Scientist: A methionine lies on a strand at the very end of the target, UPF0250 protein MCA0107 from Methylococcus, with a nanobody set against it. The target sequence is: MSLDALLEFPCEFPIKVFGPAEGDFAASVEAAVRLAAPELEELGVAVRASGGGRFVAVTVTFIASSQAQIEAIYQRIGTLPGVLMVL

The starting nanobody is: QVQLQESGGGLVQAGGSLRLTCALSERLSRRYVLGWFRQPPGKEREFVASLNNFGDLTHYTDSVKGRFTISRDNAENTLYLQMNSLKTEDTAVYYCAASDRRTISDLDEFDYWGQGTQVTVSS

Computed backbone of the complex, before any changes:
């Protein structure tokens, strides 16, 4: 397995975000992605319970066109209230 | 199977700086996430910072933003946490961790963990 593979665009890119289980955190994550990258046509969203149900893990998956696009999405997600960890 | 070993902890006065080092026994894929966690006295282990190797993307918990910097040196196979403007509430055992991002299903389910290094910040 190559540990040094470089990103080649376009590529499928997942971001996993952990946050509060209450409210509409997953919708907030999706909205943040759409605001940061309005050019995206498709966005995969998966939600899983975490921390014994106190938190959720939201995975957003998209076809990334550049490193700048990925960075913009990461930055926007990182500003959401209640974010515990962004991977 | 990768092994992680932290070093660089110690006693430092508030306002001071420390640089933590995490040596990895083998290179990790760029798709792996590297992170620092800490366990303050009498509290649960908590997230501090992460470095996403696909694009060198970072995220920090709010209490350390602007003061801590996570970074890596691929040539030395080493992860760093530069801690500046230290406060007494930063006192904790610090752990480095690594995992394939796609397999993490809970906050503390990283695949690989170090044994920890103590950081004590005195007033």
């Amino acid at each position: 397995m190559s540990l040094d593979a470089l990103l080649e665009f376009p590529c499928e890119f997942p971001i996993k975000v952990f946050g509060p289980a209450e409210g509409d955190f997953a919708a907030s994550v999706e909205a943040a992605v759409r605001l940061a990258a309005p050019e995206l046509e498709e966005l995969g969203v998966a939600v899983r319970a975490s921390g014994g149900g106190r938190f959720v893990a939201v995975t957003v998956t998209f076809i990334a066109s550049s490193q700048a696009q990925i960075e913009a999405i990461y930055q926007r997600i990182g500003t959401l209230p209640g974010v515990l960890m962004v991977l | 199977q990768v092994q992680l070993q932290e070093s660089g902890g110690g006693l430092v006065q508030a306002g001071g700086s420390l640089r933590l080092t995490c040596a990895l026994s083998e290179r990790l894929s760029r798709r792996y996430v590297l992170g620092w966690f800490r366990q303050p006295p009498g509290k649960e282990r908590e997230f501090v910072a992460s470095l996403n190797n696909f694009g060198d993307l970072t995220h920090y918990t709010d209490s350390v933003k602007g003061r801590f910097t996570i970074s890596r040196d691929n040539a030395e196979n080493t992860l760093y946490l530069q801690m500046n403007s230290l406060k007494t509430e930063d006192t904790a055992v610090y752990y480095c961790a690594a995992s394939d991002r796609r397999t993490i299903s809970d906050l503390d389910e990283f695949d690989y963990w170090g044994q920890g290094t103590q950081v004590t910040v005195s007033s």

What surrounds that methionine?

Colleague: Numbering each chain sequentially, with no antibody scheme, it is the target's M85. The site also includes the neighboring L84, V86 and L87, the strand residues K16 and F18, a helix bearing Y74, and L3 and D4 near the N-terminus. All structures and binding effects here are computed predictions, not experimental findings. Each variant is compared with the template, the best design so far.

Scientist: What does I104->V do in the binder's CDR3?

Colleague: It is predicted to improve binding, and becomes the template. Valine keeps the backbone hydrogen bond to target K16 and the contact with L87, but no longer reaches F18. Meanwhile, binder N52 replaces binder S50 as the hydrogen-bonding partner of target V86's backbone. The gain may come from that adjustment in CDR2.

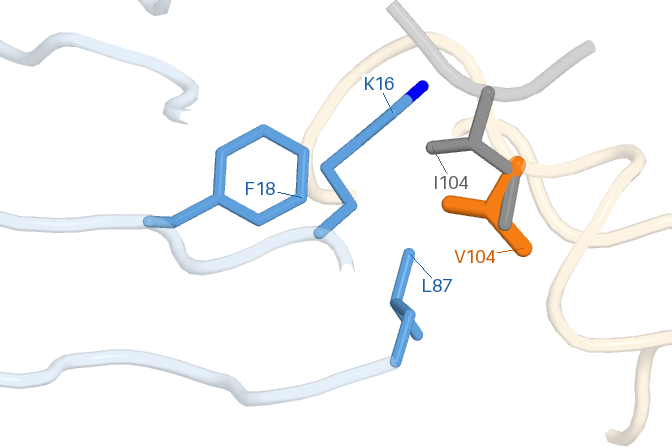
I104->V beside target K16, F18 and L87, with the old side chain gray, the new one orange and target residues blue. Throughout, dashed lines are the polar contacts of just the one model drawn; only those that persist from model to model count as bonds in the text.

Scientist: And R31->I/D108->P, in CDR1 and CDR3?

Colleague: Predicted affinity is lower. Binder position 31 only grazes target L3 either way, and 108 has no lasting contact. Yet the pose shifts, and binder N52 loses its bond to target V86. Proline's rigidity or the removal of charges could be responsible, but the substitutions cannot be separated.

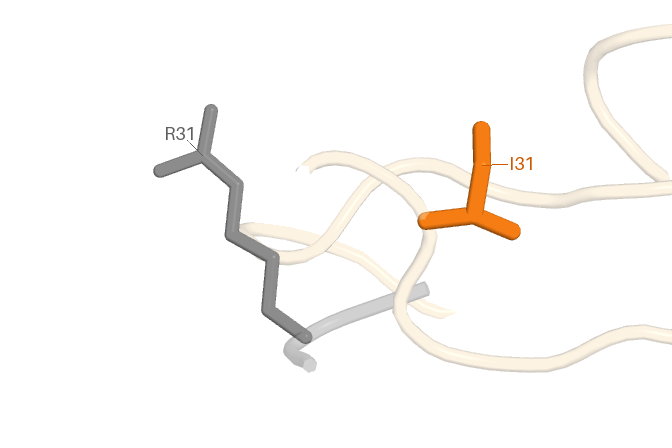
R31->I, with the old binder overlaid on the new pose and no target residue near enough to draw.

Scientist: What about R30->S in CDR1?

Colleague: The modelled interface deteriorates sharply. In the template, R30 hydrogen-bonds to target Q67. With serine, the nanobody cannot be placed reliably, so there are no new contacts to interpret. Arginine's reach may help position this loop.

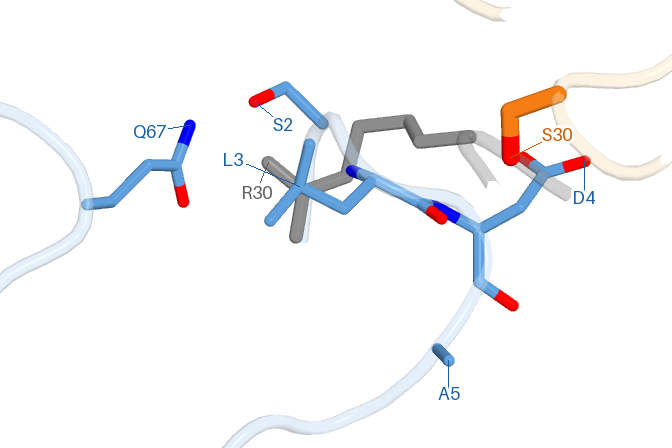
R30->S near target L3, D4 and Q67.

Scientist: How does G55->A/V104->I fare?

Colleague: It is a better predicted binder and takes over as the template. In CDR2, A55 keeps glycine's backbone bond to target Q75 and adds a methyl group against the Y74 ring. The restored I104 touches target K16 and L87 just as valine does. The new nonpolar contact is a plausible cause, though this pair alone cannot establish that.

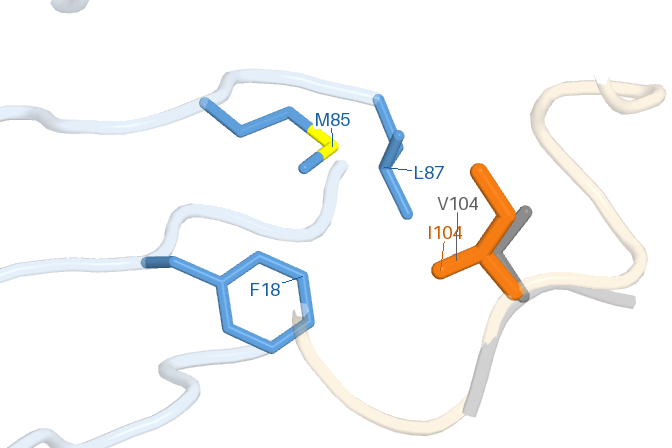
V104->I beside target F18, M85 and L87.

Scientist: What if I104->V is made on this template?

Colleague: Predicted affinity is essentially unchanged, so isoleucine stays. Both side chains rest against target L87 and keep the backbone bond to K16. Since either serves here, the preceding gain probably belongs to A55.

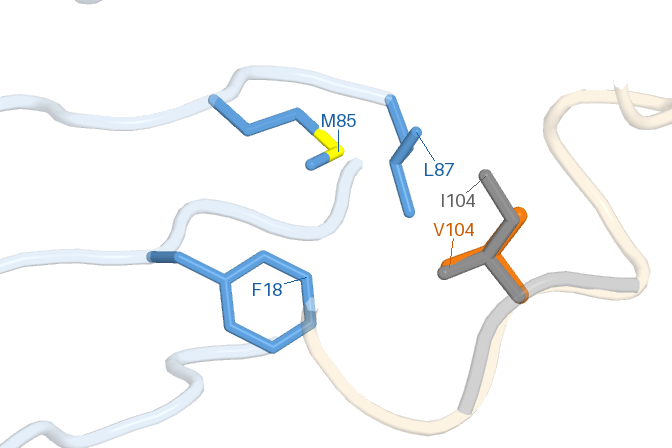
I104->V beside target F18, M85 and L87.

Scientist: And F54->Y in CDR2?

Colleague: The modelled interface holds steady, and phenylalanine is retained. Either ring nestles among target L3, F13 and Y74. The added hydroxyl finds no hydrogen-bonding partner on the target, so the ring appears to do the work.

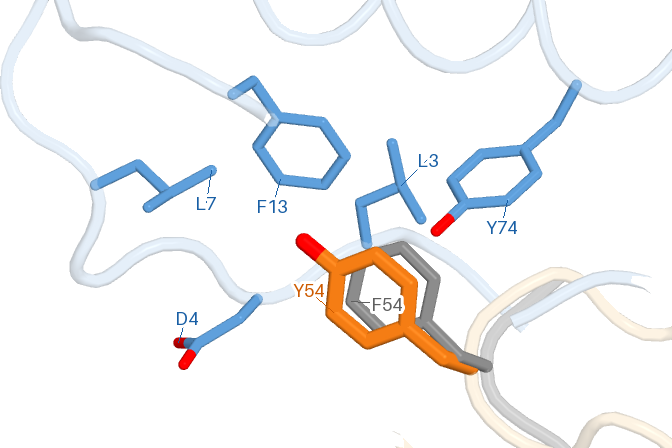
F54->Y among target L3, F13 and Y74.

Scientist: What happens with N52->M, in the same loop?

Colleague: It is predicted to impair binding severely. Methionine trades asparagine's hydrogen bond to the target V86 backbone for nonpolar contact with Y74 and L87. The pose shifts, and binder S50 loses its bond to the target L84 backbone. An exposed strand edge offers polar backbone groups, which methionine is poorly equipped to satisfy.

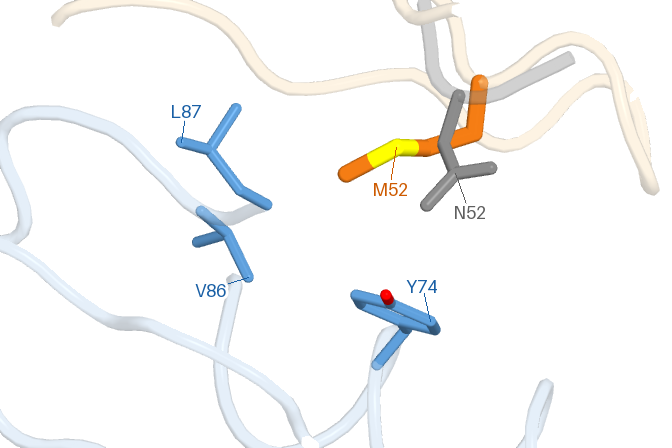
N52->M near target Y74, V86 and L87, with the old binder overlaid on the new pose.

Scientist: What about S99->T in CDR3?

Colleague: That is predicted to boost binding, and it is carried forward. Neither residue has a persistent target contact, so the effect looks indirect. Binder R31 gains a salt bridge to target D4, binder R102 meets target L3, and binder I104 reaches target F18, although binder R101 loses contact with target L87. Threonine's branched side chain may steady the loop.

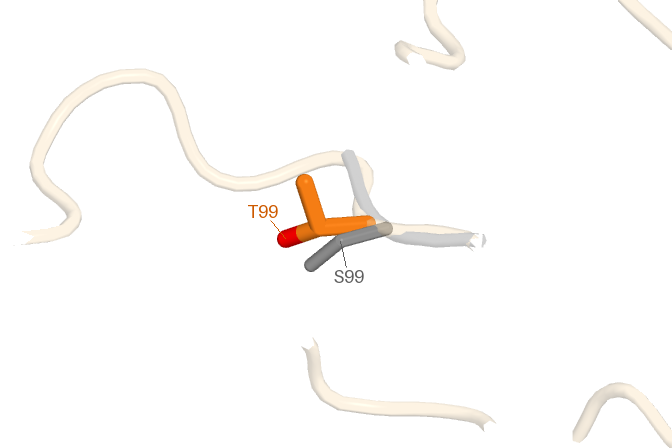
S99->T, with no target residue near enough to draw.

Scientist: How does R30->N compare?

Colleague: It is a poorer predicted binder. In this template, R30 bonds to target D4 through its backbone, whereas asparagine only brushes L3 and D4. Asparagine has the same backbone atoms, so I infer that arginine helps hold them in place.

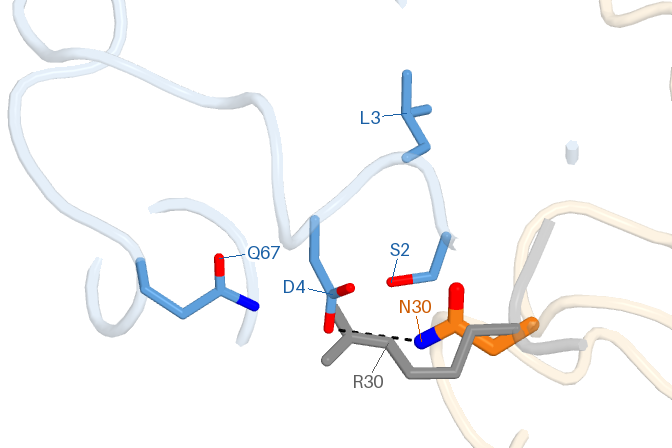
R30->N near target L3, D4 and Q67.

Scientist: And R102->T in CDR3?

Colleague: It is predicted to diminish binding. Arginine's long side chain lies against target L3, while threonine makes only a glancing contact with P14. Binder R31 also loses its salt bridge and backbone bond to target D4, and binder F54 leaves target L3. R102 may help hold the target's N-terminal segment against the nanobody.

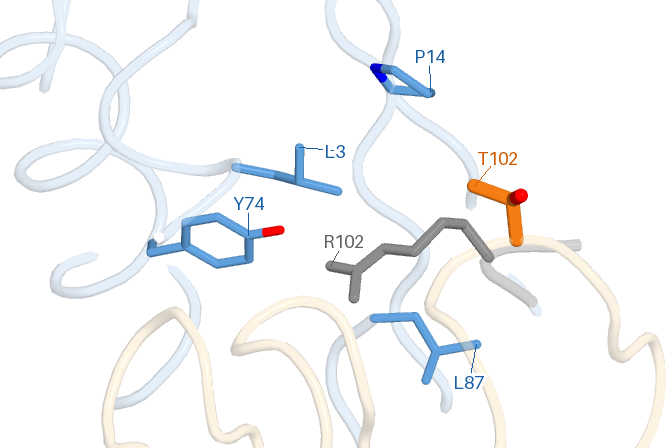
R102->T near target L3, P14, Y74 and L87.

Scientist: What does N52->W/R102->V give?

Colleague: Predicted affinity is far lower. Tryptophan retains a bond to the target V86 backbone and touches F13, I15, I70, Y74 and L87, while valine gives up target L3. The pose shifts, and binder S29 and R31 lose their hydrogen bonds to target D4. Either substitution could contribute, but the broader nonpolar contact evidently does not compensate.

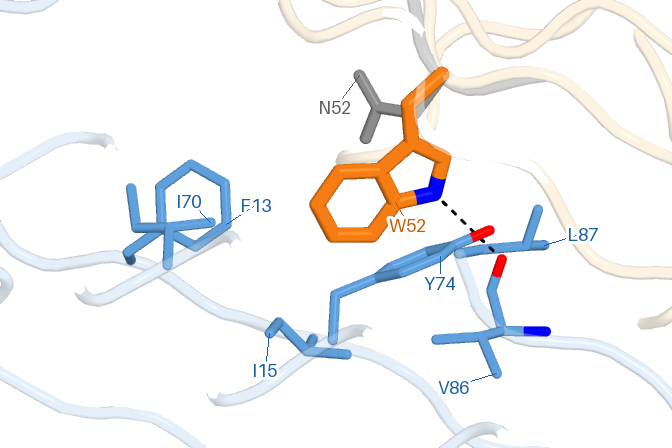
N52->W among target F13, I15, I70, Y74, V86 and L87, with the old binder overlaid on the new pose.

Scientist: What about I104->F/L107->I, both in CDR3?

Colleague: The modelled interface deteriorates greatly. Phenylalanine keeps isoleucine's contacts and adds target M85. I107, like leucine, sits against target F18, F55, L84 and M85, and it adds a backbone bond to target S50. These local contacts do not explain the loss. Farther away, binder R31 loses its backbone bond to target D4, as binder A55 does with target Q75, so altered shape here may disturb the wider fit.

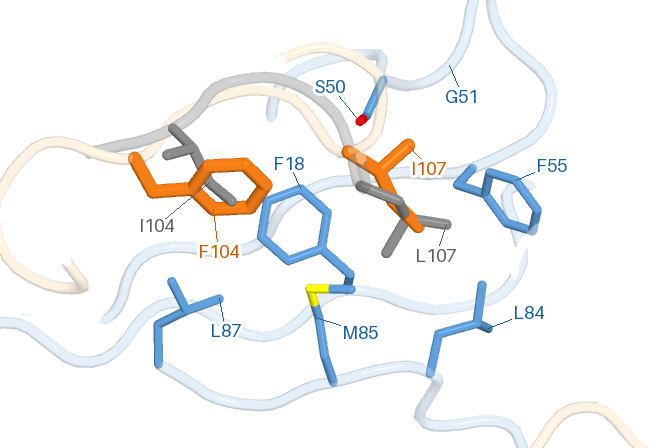
I104->F/L107->I against target F18, F55, L84, M85 and L87.

Scientist: And N52->R/F54->Y in CDR2?

Colleague: That variant is a much poorer predicted binder. Arginine hydrogen-bonds to target Y74 instead of the V86 backbone. Tyrosine leaves target F13 and bonds to Q67 and E71, while binder A55 loses contact with target Y74. Because F54->Y alone is neutral on an earlier template, arginine is the likelier cause, perhaps being too long for this spot.

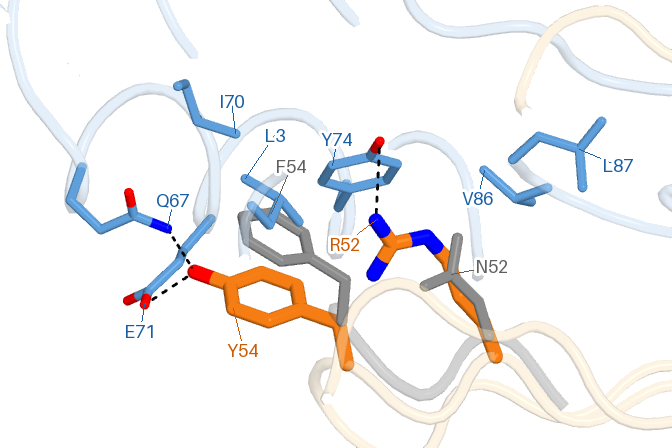
N52->R/F54->Y near target Q67, E71, Y74 and V86.

Scientist: How does R30->K/L107->R fare?

Colleague: It is predicted to impair binding heavily. Lysine keeps the positive charge but loses the backbone bond to target D4. R107 abandons the target patch of F18, F55, L84 and M85, only skimming K16 and R48, and the pose shifts. A charged group suits that oily patch badly, though both substitutions may share the cost.

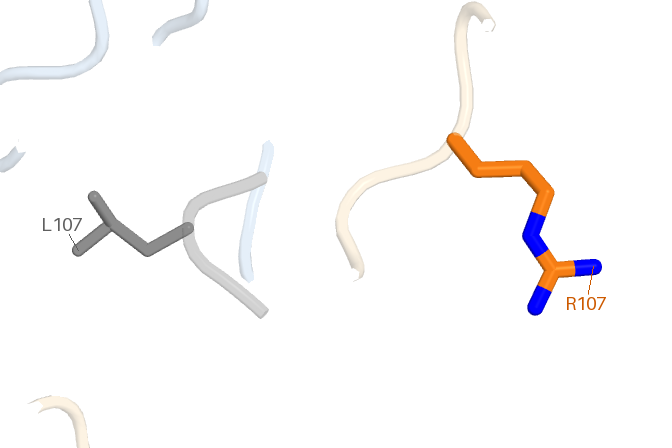
L107->R, with the old binder overlaid on the new pose and no target residue near enough to draw.

Scientist: What about T103->A/L107->A in CDR3?

Colleague: Predicted affinity is again much lower. T103 has only a faint contact with target K16, whereas L107 covers the hydrophobic patch, and neither alanine keeps a stable contact. Binder I104 also loses target F18. The missing leucine bulk seems the likelier cause, although it is not tested alone.

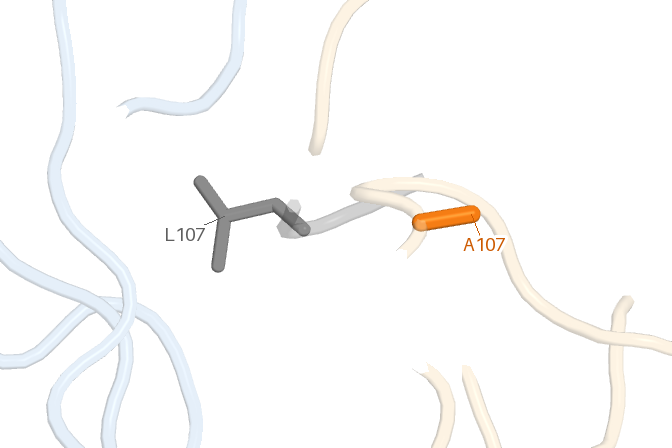
L107->A, with the old binder overlaid on the new pose and no target residue near enough to draw.

Scientist: And N52->S in CDR2?

Colleague: It is predicted to diminish binding greatly. Serine is polar but apparently too short: the bond to the target V86 backbone gives way to a marginal contact. Binder R102 also loses target L3. Taken with the larger replacements, this suggests that both asparagine's length and its amide matter.

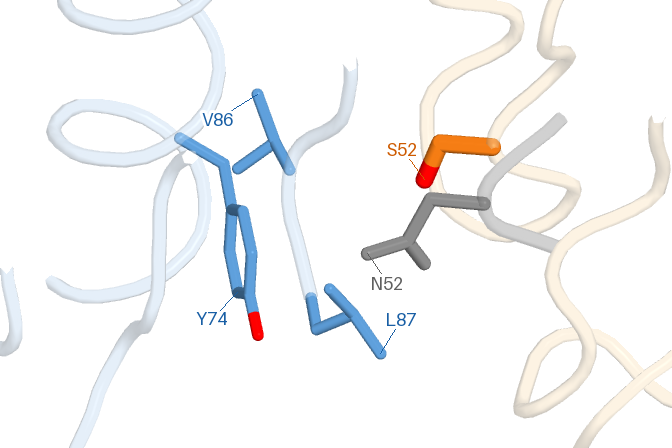
N52->S near target Y74, V86 and L87.

Scientist: Which design comes out best overall?

Colleague: The one carrying G55->A/S99->T, with I104 back as it began. It is a far better predicted binder than the starting nanobody, and its interface is modelled with confidence. Its sequence is: QVQLQESGGGLVQAGGSLRLTCALSERLSRRYVLGWFRQPPGKEREFVASLNNFADLTHYTDSVKGRFTISRDNAENTLYLQMNSLKTEDTAVYYCAATDRRTISDLDEFDYWGQGTQVTVSS

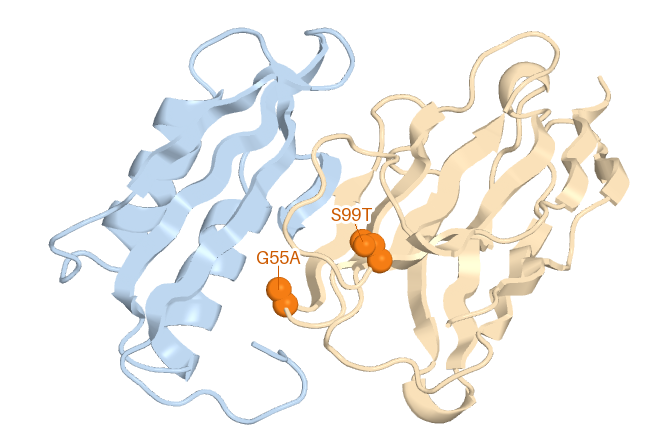
The final complex, with the target pale blue, the binder pale orange and side chains that differ from the start as orange spheres.

Scientist: So what does this target want from a binder?

Colleague: The predictions favor hydrophobic cover over the target's last strand and its neighbors. Binder V33, F47 and F110 meet target M85, leucine at 107 covers the patch by target F18, and isoleucine or valine at 104 rests on target L87. Along the strand's edge, they favor asparagine at binder 52 bonding to the target V86 backbone, with binder S50 bonding to target L84.

Against target Y74, they favor an aromatic ring at binder 54 and alanine at 55. Near target L3 and D4, they favor arginines at binder 30 and 102, with R31 supplying a salt bridge. Threonine at binder 99 seems to help indirectly.

They disfavor replacing binder N52 or shortening R30 or R102. On weaker evidence from paired substitutions, they also disfavor a charged or tiny residue at 107, and phenylalanine at 104 together with isoleucine at 107. Extra local contacts do not raise predicted affinity in the variants where these anchors slip.